The target is a CFEM domain-containing protein from Trichoderma, possibly just one domain of it.

Target sequence: MKFSITFITLISTVFGQLGNIPSCAVNCIEQSVVKVTGCGSTDVDCACPHFDDIENDAIPCVISSQGCGPNANHDQIVAAAQDLCAGHE

Starting nanobody, numbered sequentially along the chain: EVQLVESGGGLVQPGGSLRLSCAASGGTFSSSFMGWFRQAPGKEREFVAAIYWSRGRIAYADSVKGRFTISADNSKNTAYLQMNSLKPEDTAVYYCAKFGTTDDVDWGQGTLVTVSS

Modelled complex:
């Protein structure tokens, strides 16, 4: 029997928005945010103006075994990240 | 069936240059990466460089940034890897790959690059 995560979702913050990005890509993106921009890893207002640079930096991690692997659907990951950044650019 | 035909490998002195080519056929490439991985003896295959056809996104491994340049010619379904300032540690078999979809990675046969004096 799986414990419900509904309570966590009800208290959701920025991480609730990150829920649209596949979980395998999240750490790679957060690392690239810090590396490329110096922003806080979840600071979307700081990071999103640098979307293209963060995307380019994150690709090697995302395609690695530490991320999603080379079979990950890149367009799906980009679309989720674009949705997150809507209104923060 | 996707086919990737690699060319351009060889023996070169340190500081030299080579250009690899990867001609692709037999598939849809607009929503995928085309790029190179390399494998030195006794080491795991590692990412080198890739270009995403539809978005024009380009990524490089940190070890090759500033020295290698990837490009594509859509009219020929061909990607190119210009390798400059080659070092002995760049010695490896270079594999062209199509990836970044839910399908399995498509690999070329590999082309050997040896950087030695």
């Amino acid at each position: 029997m799986k414990f419900s995560i509904t309570f966590i979702t009800l208290i959701s913050t920025v991480f609730g928005q990150l829920g649209n990005i596949p979980s395998c890509a999240v750490n790679c993106i957060e690392q690239s945010v810090v590396k490329v921009t110096g922003c806080g890893s979840t600071d979307v207002d700081c990071a999103c103006p640098h979307f293209d640079d963060i995307e380019n930096d994150a690709i090697p991690c995302v395609i690695s075994s530490q991320g999603c692997g080379p079979n990950a659907n890149h367009d799906q990951i980009v679309a989720a990240a674009q949705d997150l950044c809507a209104g923060h650019e | 069936e996707v086919q990737l035909v690699e060319s351009g490998g060889g023996l070169v002195q340190p500081g030299g240059s080579l250009r690899l080519s990867c001609a692709a056929s037999g598939g849809t490439f607009s929503s995928s990466f085309m790029g190179w991985f390399r494998q030195a003896p006794g080491k795991e295959r590692e990412f080198v460089a890739a270009i995403y056809w539809s978005r024009g996104r380009i990524a490089y491994a940190d070890s090759v940034k500033g020295r290698f340049t990837i490009s594509a010619d859509n009219s020929k379904n061909t990607a190119y890897l210009q390798m400059n300032s080659l070092k002995p540690e760049d010695t490896a078999v270079y594999y062209c790959a199509k990836f970044g979809t839910t399908d399995d990675v498509d690999w070329g046969q590999g082309t050997l690059v040896t950087v030695s004096s």

All structures and binding outcomes here are computer predictions, not measurements.

## Variant 1: F33R

The first swap puts arginine in place of the binder's F33, a CDR1 ring that rests against I59 and H74 of the target. If F33R is engineered into this binder, the target is predicted to find it a far looser partner. No reliable bound arrangement emerges, probably because a charged side chain is ill suited to covering isoleucine. The starting design remains the baseline.

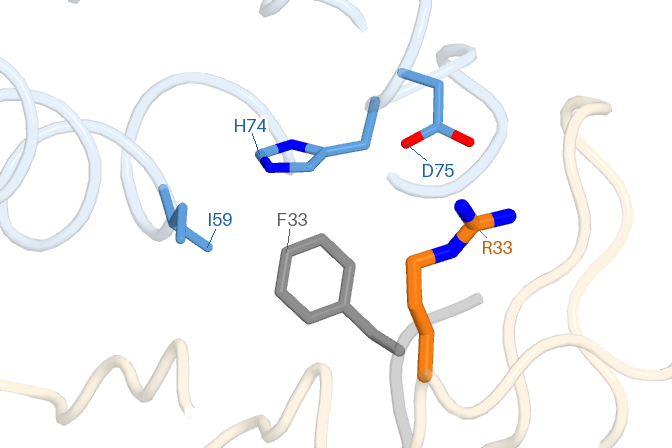
F33R overlaid on the earlier design's pose near target I59, H74 and D75, with the old side chain gray, the new one orange and the target's residues blue. Dashes in these pictures mark polar contacts in a single prediction; the text follows the consensus of the predictions, so the two can differ.

## Variant 2: T101S

In CDR3, T101 forms a backbone-to-backbone hydrogen bond with the target's A72, and T101S removes its methyl group. Predicted binding strength for this variant is far higher than for the baseline.

S101 makes a backbone hydrogen bond with target N73 instead. The binder's G100 gains a backbone bond to target D75, while its F37 and R57 reach target P70 and I59, although some contacts elsewhere disappear. Shedding the branch may let the loop settle closer. T101S joins the baseline.

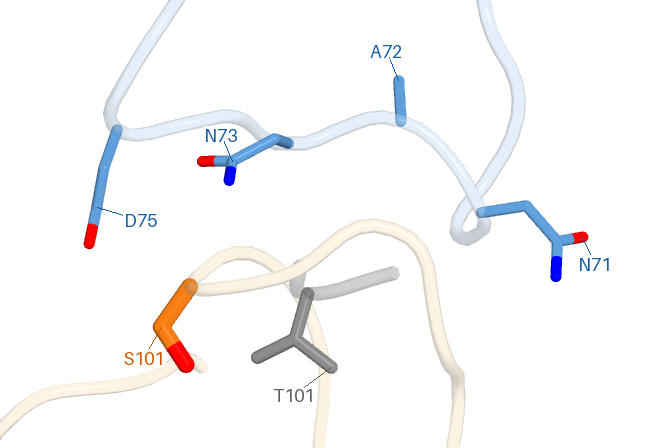
T101S beside target N71, A72, N73 and D75.

## Variant 3: R57W

R57, in CDR2, forms salt bridges with the target's D52 and E55 and lies against its I59. Here it becomes tryptophan. Predicted binding after R57W is much weaker. The ring touches target E55, I59 and V78 and hydrogen-bonds to E55, but the salt bridges are gone. Extra packing apparently cannot replace a positive charge on this acidic helix, so R57 stays.

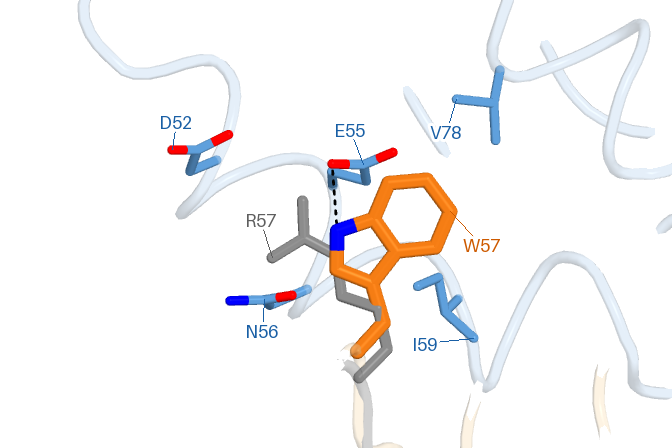
R57W with target D52, E55, N56, I59 and V78.

## Variant 4: Y52R and S101D

The binder's Y52, in CDR2, leans on target D75 and hydrogen-bonds to it, while S101 has its backbone bond with target N73. Under Y52R and S101D together, the modelled affinity moves downward. R52 forms a salt bridge with D75 but loses the ring's packing, and D101 only grazes N73 and D75. Either change could be responsible, and neither is kept.

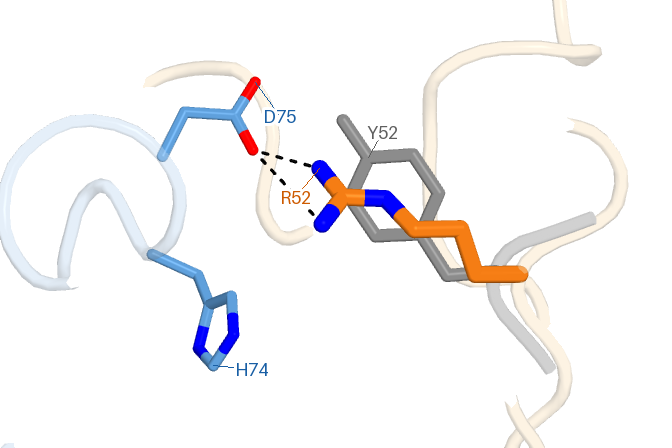
Y52R next to target H74 and D75.

## Variant 5: S32G

S32, in CDR1, has no lasting contact with the target. With S32G built in, the target is expected to find the binder an essentially unchanged partner. G32 just brushes target D75, and a few CDR2 contacts rearrange. The serine side chain seems to contribute little, and the baseline stands.

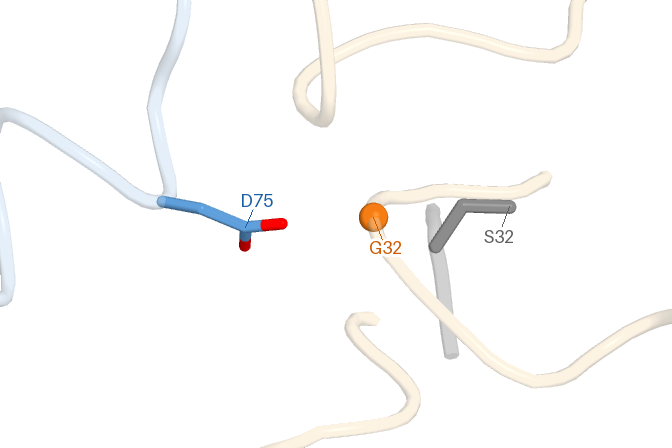
S32G near target D75.

## Variant 6: D103E

D103, in CDR3, skims the target's loop at N71, A72 and N73. D103E keeps the charge and adds a methylene group. Binding strength for this variant seems higher than for the baseline in the prediction. E103 now rests against A72, suggesting that the longer chain reaches a surface aspartate falls short of. The swap is carried forward alongside T101S.

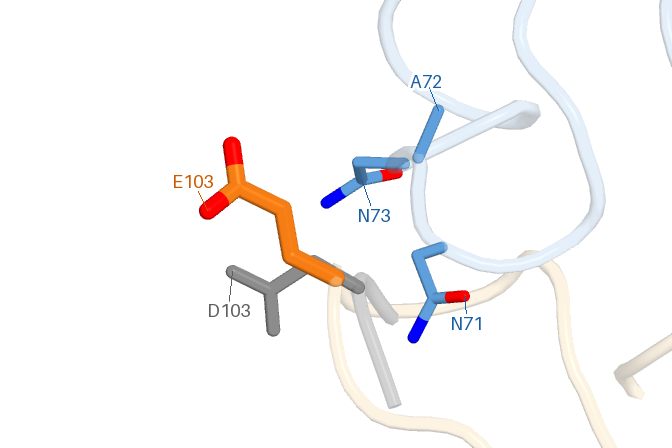
D103E beside target N71, A72 and N73.

## Variant 7: R55I

The binder's R55, in CDR2, makes only glancing contact with target D75 and V78 in the baseline. Computed binding after R55I is much weaker. Isoleucine finds no stable contact, and the binder's R57 loses its salt bridge to target D52. So light a contact hardly explains so large a drop, though positive charge may help near this acidic surface even without a fixed partner. R55 stays.

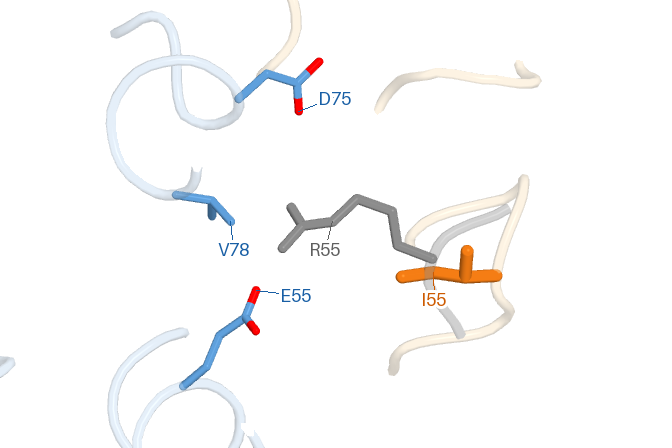
R55I with target E55, D75 and V78.

## Variant 8: S101Y

This swap puts a large aromatic ring at S101, the CDR3 residue with a backbone bond to target N73. Under S101Y, the predicted affinity falls steeply, and the complex has no dependable pose. Together with serine's advantage over threonine, this suggests there is little room where the two loops meet. Serine is retained.

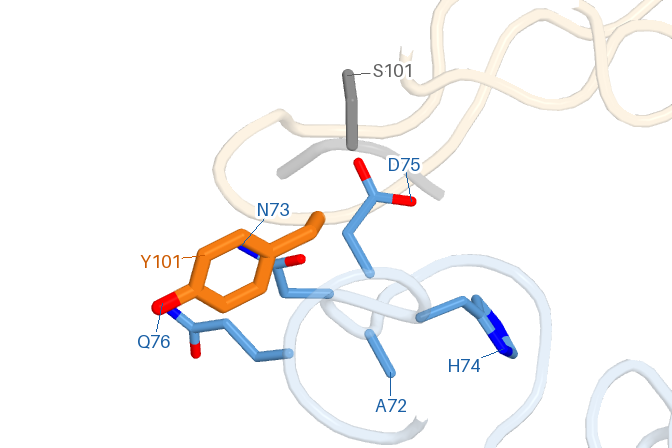
S101Y overlaid on the earlier design's pose, near target A72, N73, H74, D75 and Q76.

## Variant 9: Y52R

Y52R returns on its own, again replacing the tyrosine that lies against target D75 and hydrogen-bonds to it. The target is predicted to find this binder a looser partner. R52 forms the same salt bridge with D75 as before, but an exposed ion pair may be worth less than a ring that offers both packing and a hydrogen bond. The baseline keeps Y52.

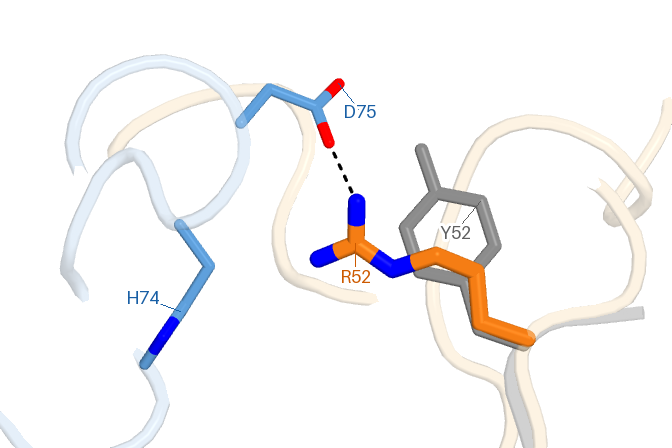
Y52R alone, facing target H74 and D75.

## Variant 10: S31T

S31, in CDR1, is only just in contact with target D75, and S31T adds a methyl group to it. Modelled binding strength for this variant is about level with the baseline. Threonine makes the same faint contact, so the methyl probably has nothing to press against. The swap is not adopted.

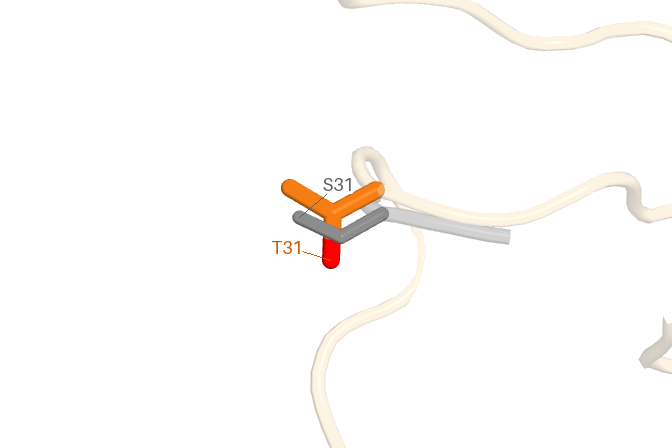
S31T, with no target residue close enough to be drawn.

## Variant 11: R57S and T102R

The binder's R57 pairs with target D52 and E55, hydrogen-bonds to N56 and touches I59. T102, in CDR3, grazes target A72 and N73. Predicted binding after R57S and T102R is much weaker.

S57 manages only a hydrogen bond to E55, while R102 settles against N73. Among other shifts, the binder's G100 loses its backbone bond to target D75. The missing charge at 57 is a plausible cause, as with R57W, but the bulkier residue at 102 could also matter. Both swaps are dropped.

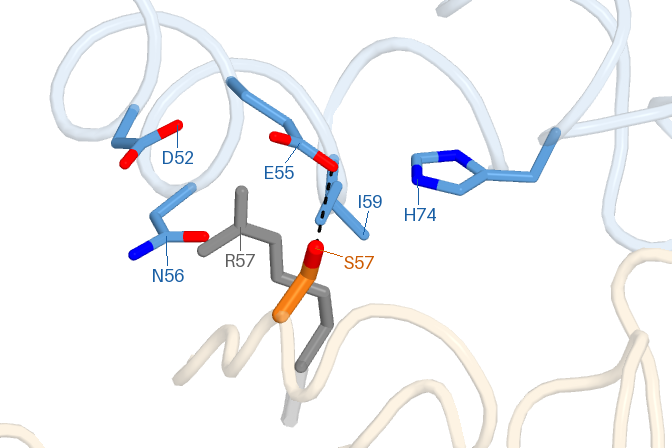
R57S with target D52, E55, N56, I59 and H74.

## Variant 12: F99L

F99, in CDR3, sits against the target's I63 and P70. Leucine is also hydrophobic, but smaller and not flat. Under F99L, the computed affinity moves sharply downward, and no trustworthy complex is obtained. This patch likely needs the breadth of an aromatic ring, a shape that stacks well against proline. F99 stays.

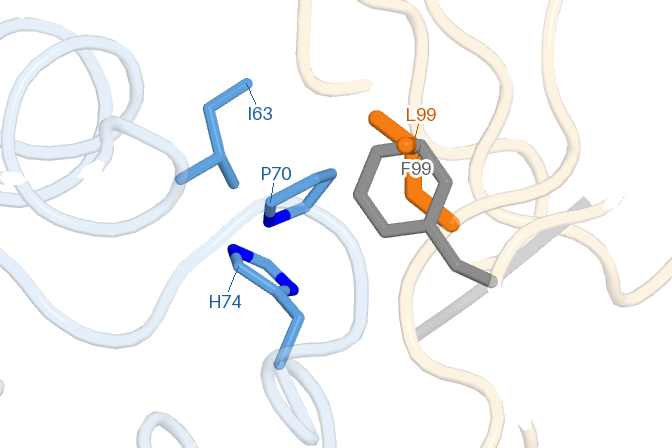
F99L near target I63, P70 and H74.

## Variant 13: Y52R and E103Q

Y52R again replaces the ring at target D75, now with E103Q, which neutralizes the glutamate resting on target A72. If both are engineered in, the target is expected to find the binder a far looser partner.

R52 forms its salt bridge with D75, and Q103 still touches A72 while adding a backbone hydrogen bond with target N71. The drop exceeds that for Y52R alone, so E103Q appears to add a cost in this pairing, though the contacts do not show why. Neither is kept.

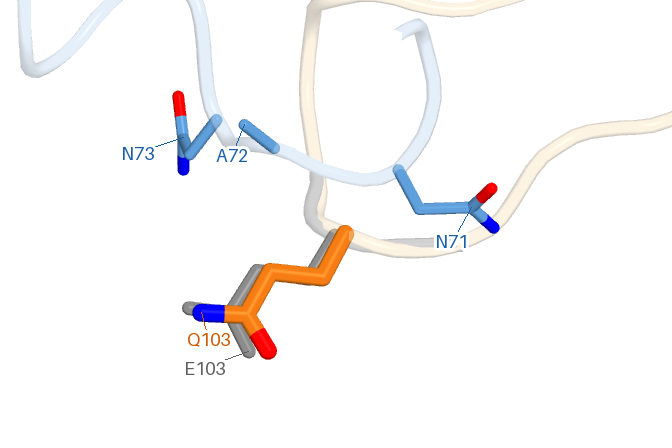
E103Q beside target N71, A72 and N73.

## Variant 14: A59S

The binder's A59, in CDR2, nestles against the target's I59 and P60. A59S gives it a hydroxyl group. Predicted binding strength for this variant is far lower than for the baseline. S59 hydrogen-bonds to the backbone of target N56 and still touches I59, but it leaves P60, and the binder's R57 loses its own bond to N56. A polar group probably disturbs this snug nonpolar fit, so alanine stays.

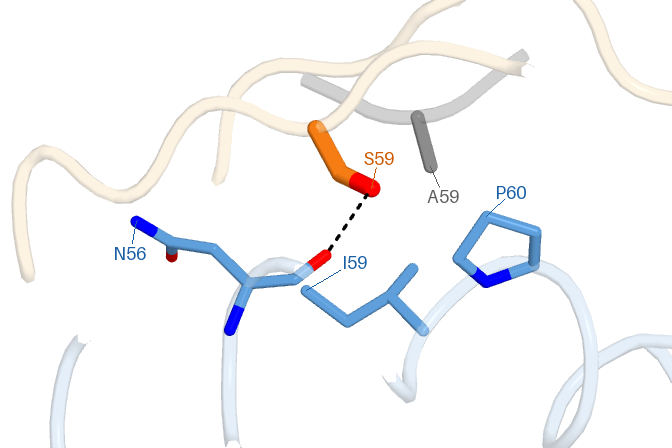
A59S with target N56, I59 and P60.

## Variant 15: T102H

T102 lightly touches the target's A72 and N73, and here it becomes histidine. Modelled binding after T102H is much weaker. H102 lies against N73, and contacts shift well beyond CDR3: the binder's F33 parts from target I63, and its R57 from N56 and I59. A larger residue here may nudge the whole binder out of position, which would also fit the variant containing T102R. The baseline is unchanged.

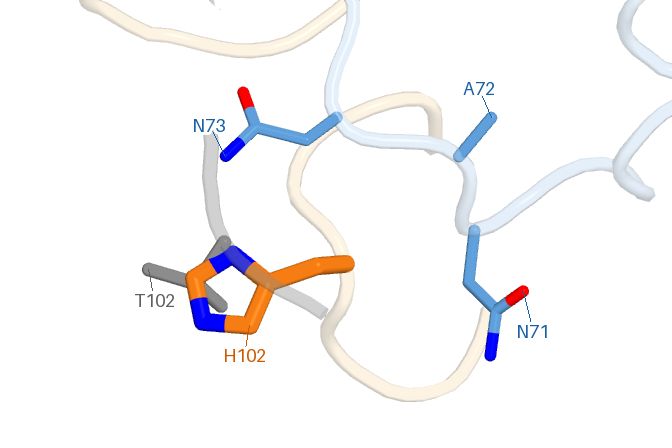
T102H near target N71, A72 and N73.

## Variant 16: R55N and G100N

The binder's R55 brushes target D75 and V78, while its G100 forms backbone-to-backbone hydrogen bonds with H74 and D75. Under R55N and G100N, the predicted affinity drops steeply, with no credible bound pose. A side chain at 100 could obstruct the close backbone approach, but losing R55 was already costly in R55I, so the blame cannot be assigned. Both swaps are discarded.

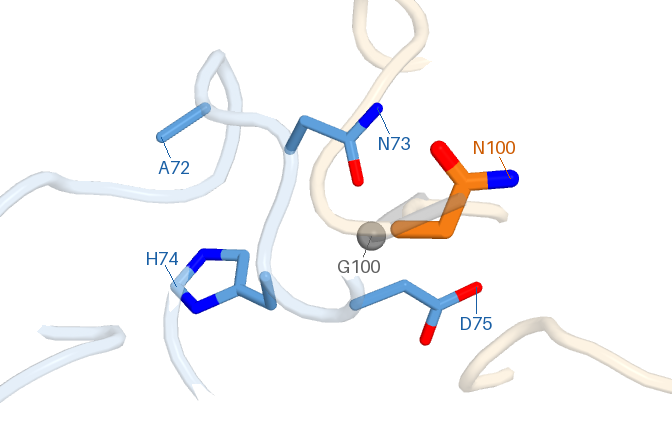
G100N overlaid on the earlier design's pose, near target A72, N73, H74 and D75.

## Variant 17: F33L and Y52F

F33L shrinks the binder residue that now covers target I59, I63 and H74. Y52F removes the hydroxyl from the tyrosine that hydrogen-bonds to target D75. With both in place, the target is predicted to find the binder a far looser partner. The complex cannot be placed with any certainty. Poorer packing, the lost hydrogen bond or both could be at work, and the baseline stands.

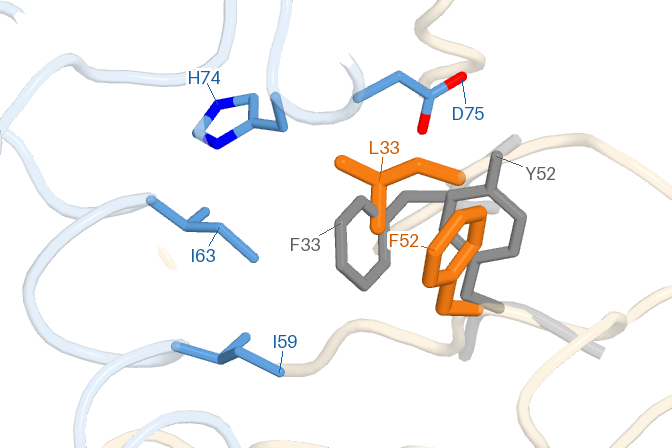
F33L and Y52F overlaid on the earlier design's pose, with target I59, I63, H74 and D75.

## Variant 18: F33S and G100N

F33S trades the ring over target I59, I63 and H74 for a small polar group, and G100N again replaces the glycine bonded to the backbone of target H74 and D75. Computed binding strength for this variant is far below the baseline's. Again no reliable pose emerges. The effects cannot be separated, although every variant lacking F33 has fared this way. Neither swap is kept.

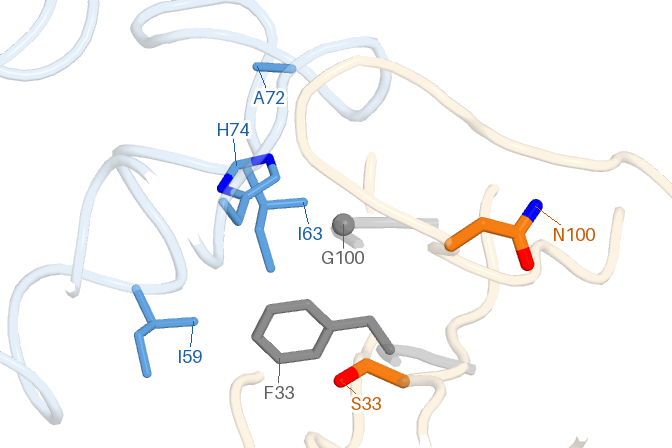
G100N and F33S overlaid on the earlier design's pose, near target I59, I63, A72 and H74.

## Variant 19: W53V and R57K

W53, in CDR2, has no persistent contact with the target, while its neighbor R57 engages target D52, E55, N56 and I59. Predicted binding after W53V and R57K is stronger.

V53 also stays clear of the target. K57 gives up D52 but keeps the salt bridge to E55, the hydrogen bond to N56 and the contact with I59. Unlike tryptophan and serine, lysine preserves the positive charge, which may be why it is accommodated. The contacts do not explain the gain, and neither swap can take sole credit. Both join the baseline.

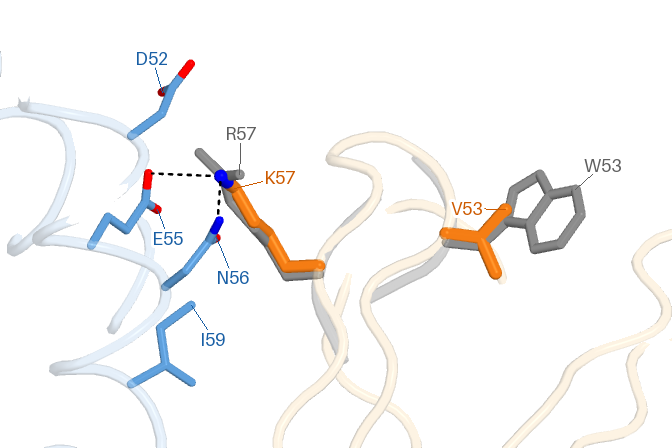
R57K and W53V with target D52, E55, N56 and I59.

## The final design

The best design overall carries W53V, R57K, T101S and D103E. It is predicted to bind far more strongly than the starting nanobody, with a confidently modelled interface.

Final sequence: EVQLVESGGGLVQPGGSLRLSCAASGGTFSSSFMGWFRQAPGKEREFVAAIYVSRGKIAYADSVKGRFTISADNSKNTAYLQMNSLKPEDTAVYYCAKFGSTEDVDWGQGTLVTVSS

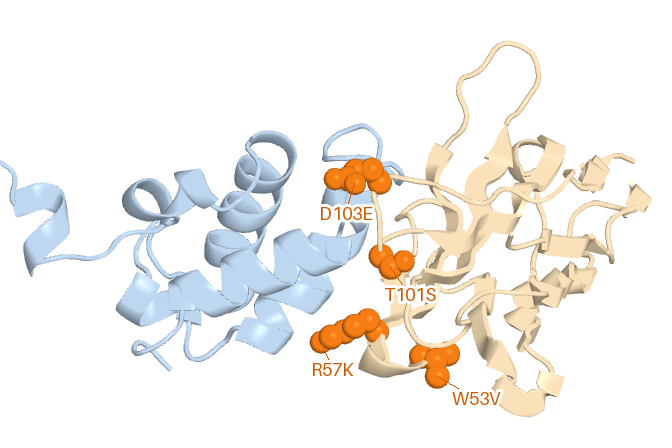
The whole final complex, with the target pale blue, the binder pale orange and the side chains that differ from the start shown as orange spheres.

## What this target wants

The predictions favor aromatic cover for the target's hydrophobic patch at I59, P60, I63 and P70. The binder supplies it with F33 and F99, while a small nonpolar A59 fits alongside. Framework residues F37, F47 and W107 also touch this patch, though they were never varied.

On the target's acidic helices, the predictions favor lysine or arginine at binder position 57, facing E55, and arginine at 55. At binder position 52, tyrosine suits target D75 better than arginine does.

Along the target's N71 to D75 stretch, they favor a slim CDR3 that can make backbone hydrogen bonds. That means serine at 101, threonine rather than histidine at 102, and probably glycine at 100, which was only changed in pairs. Glutamate at 103 reaches target A72. Binder positions 31 and 32 tolerate the small changes tried.

The changes to avoid are replacing the rings at 33 and 99, adding a hydroxyl at 59, removing the positive charge at 55 or 57, and putting bulk at 101 or 102. A new salt bridge or hydrogen bond is no guarantee of better predicted binding when it costs an existing close fit.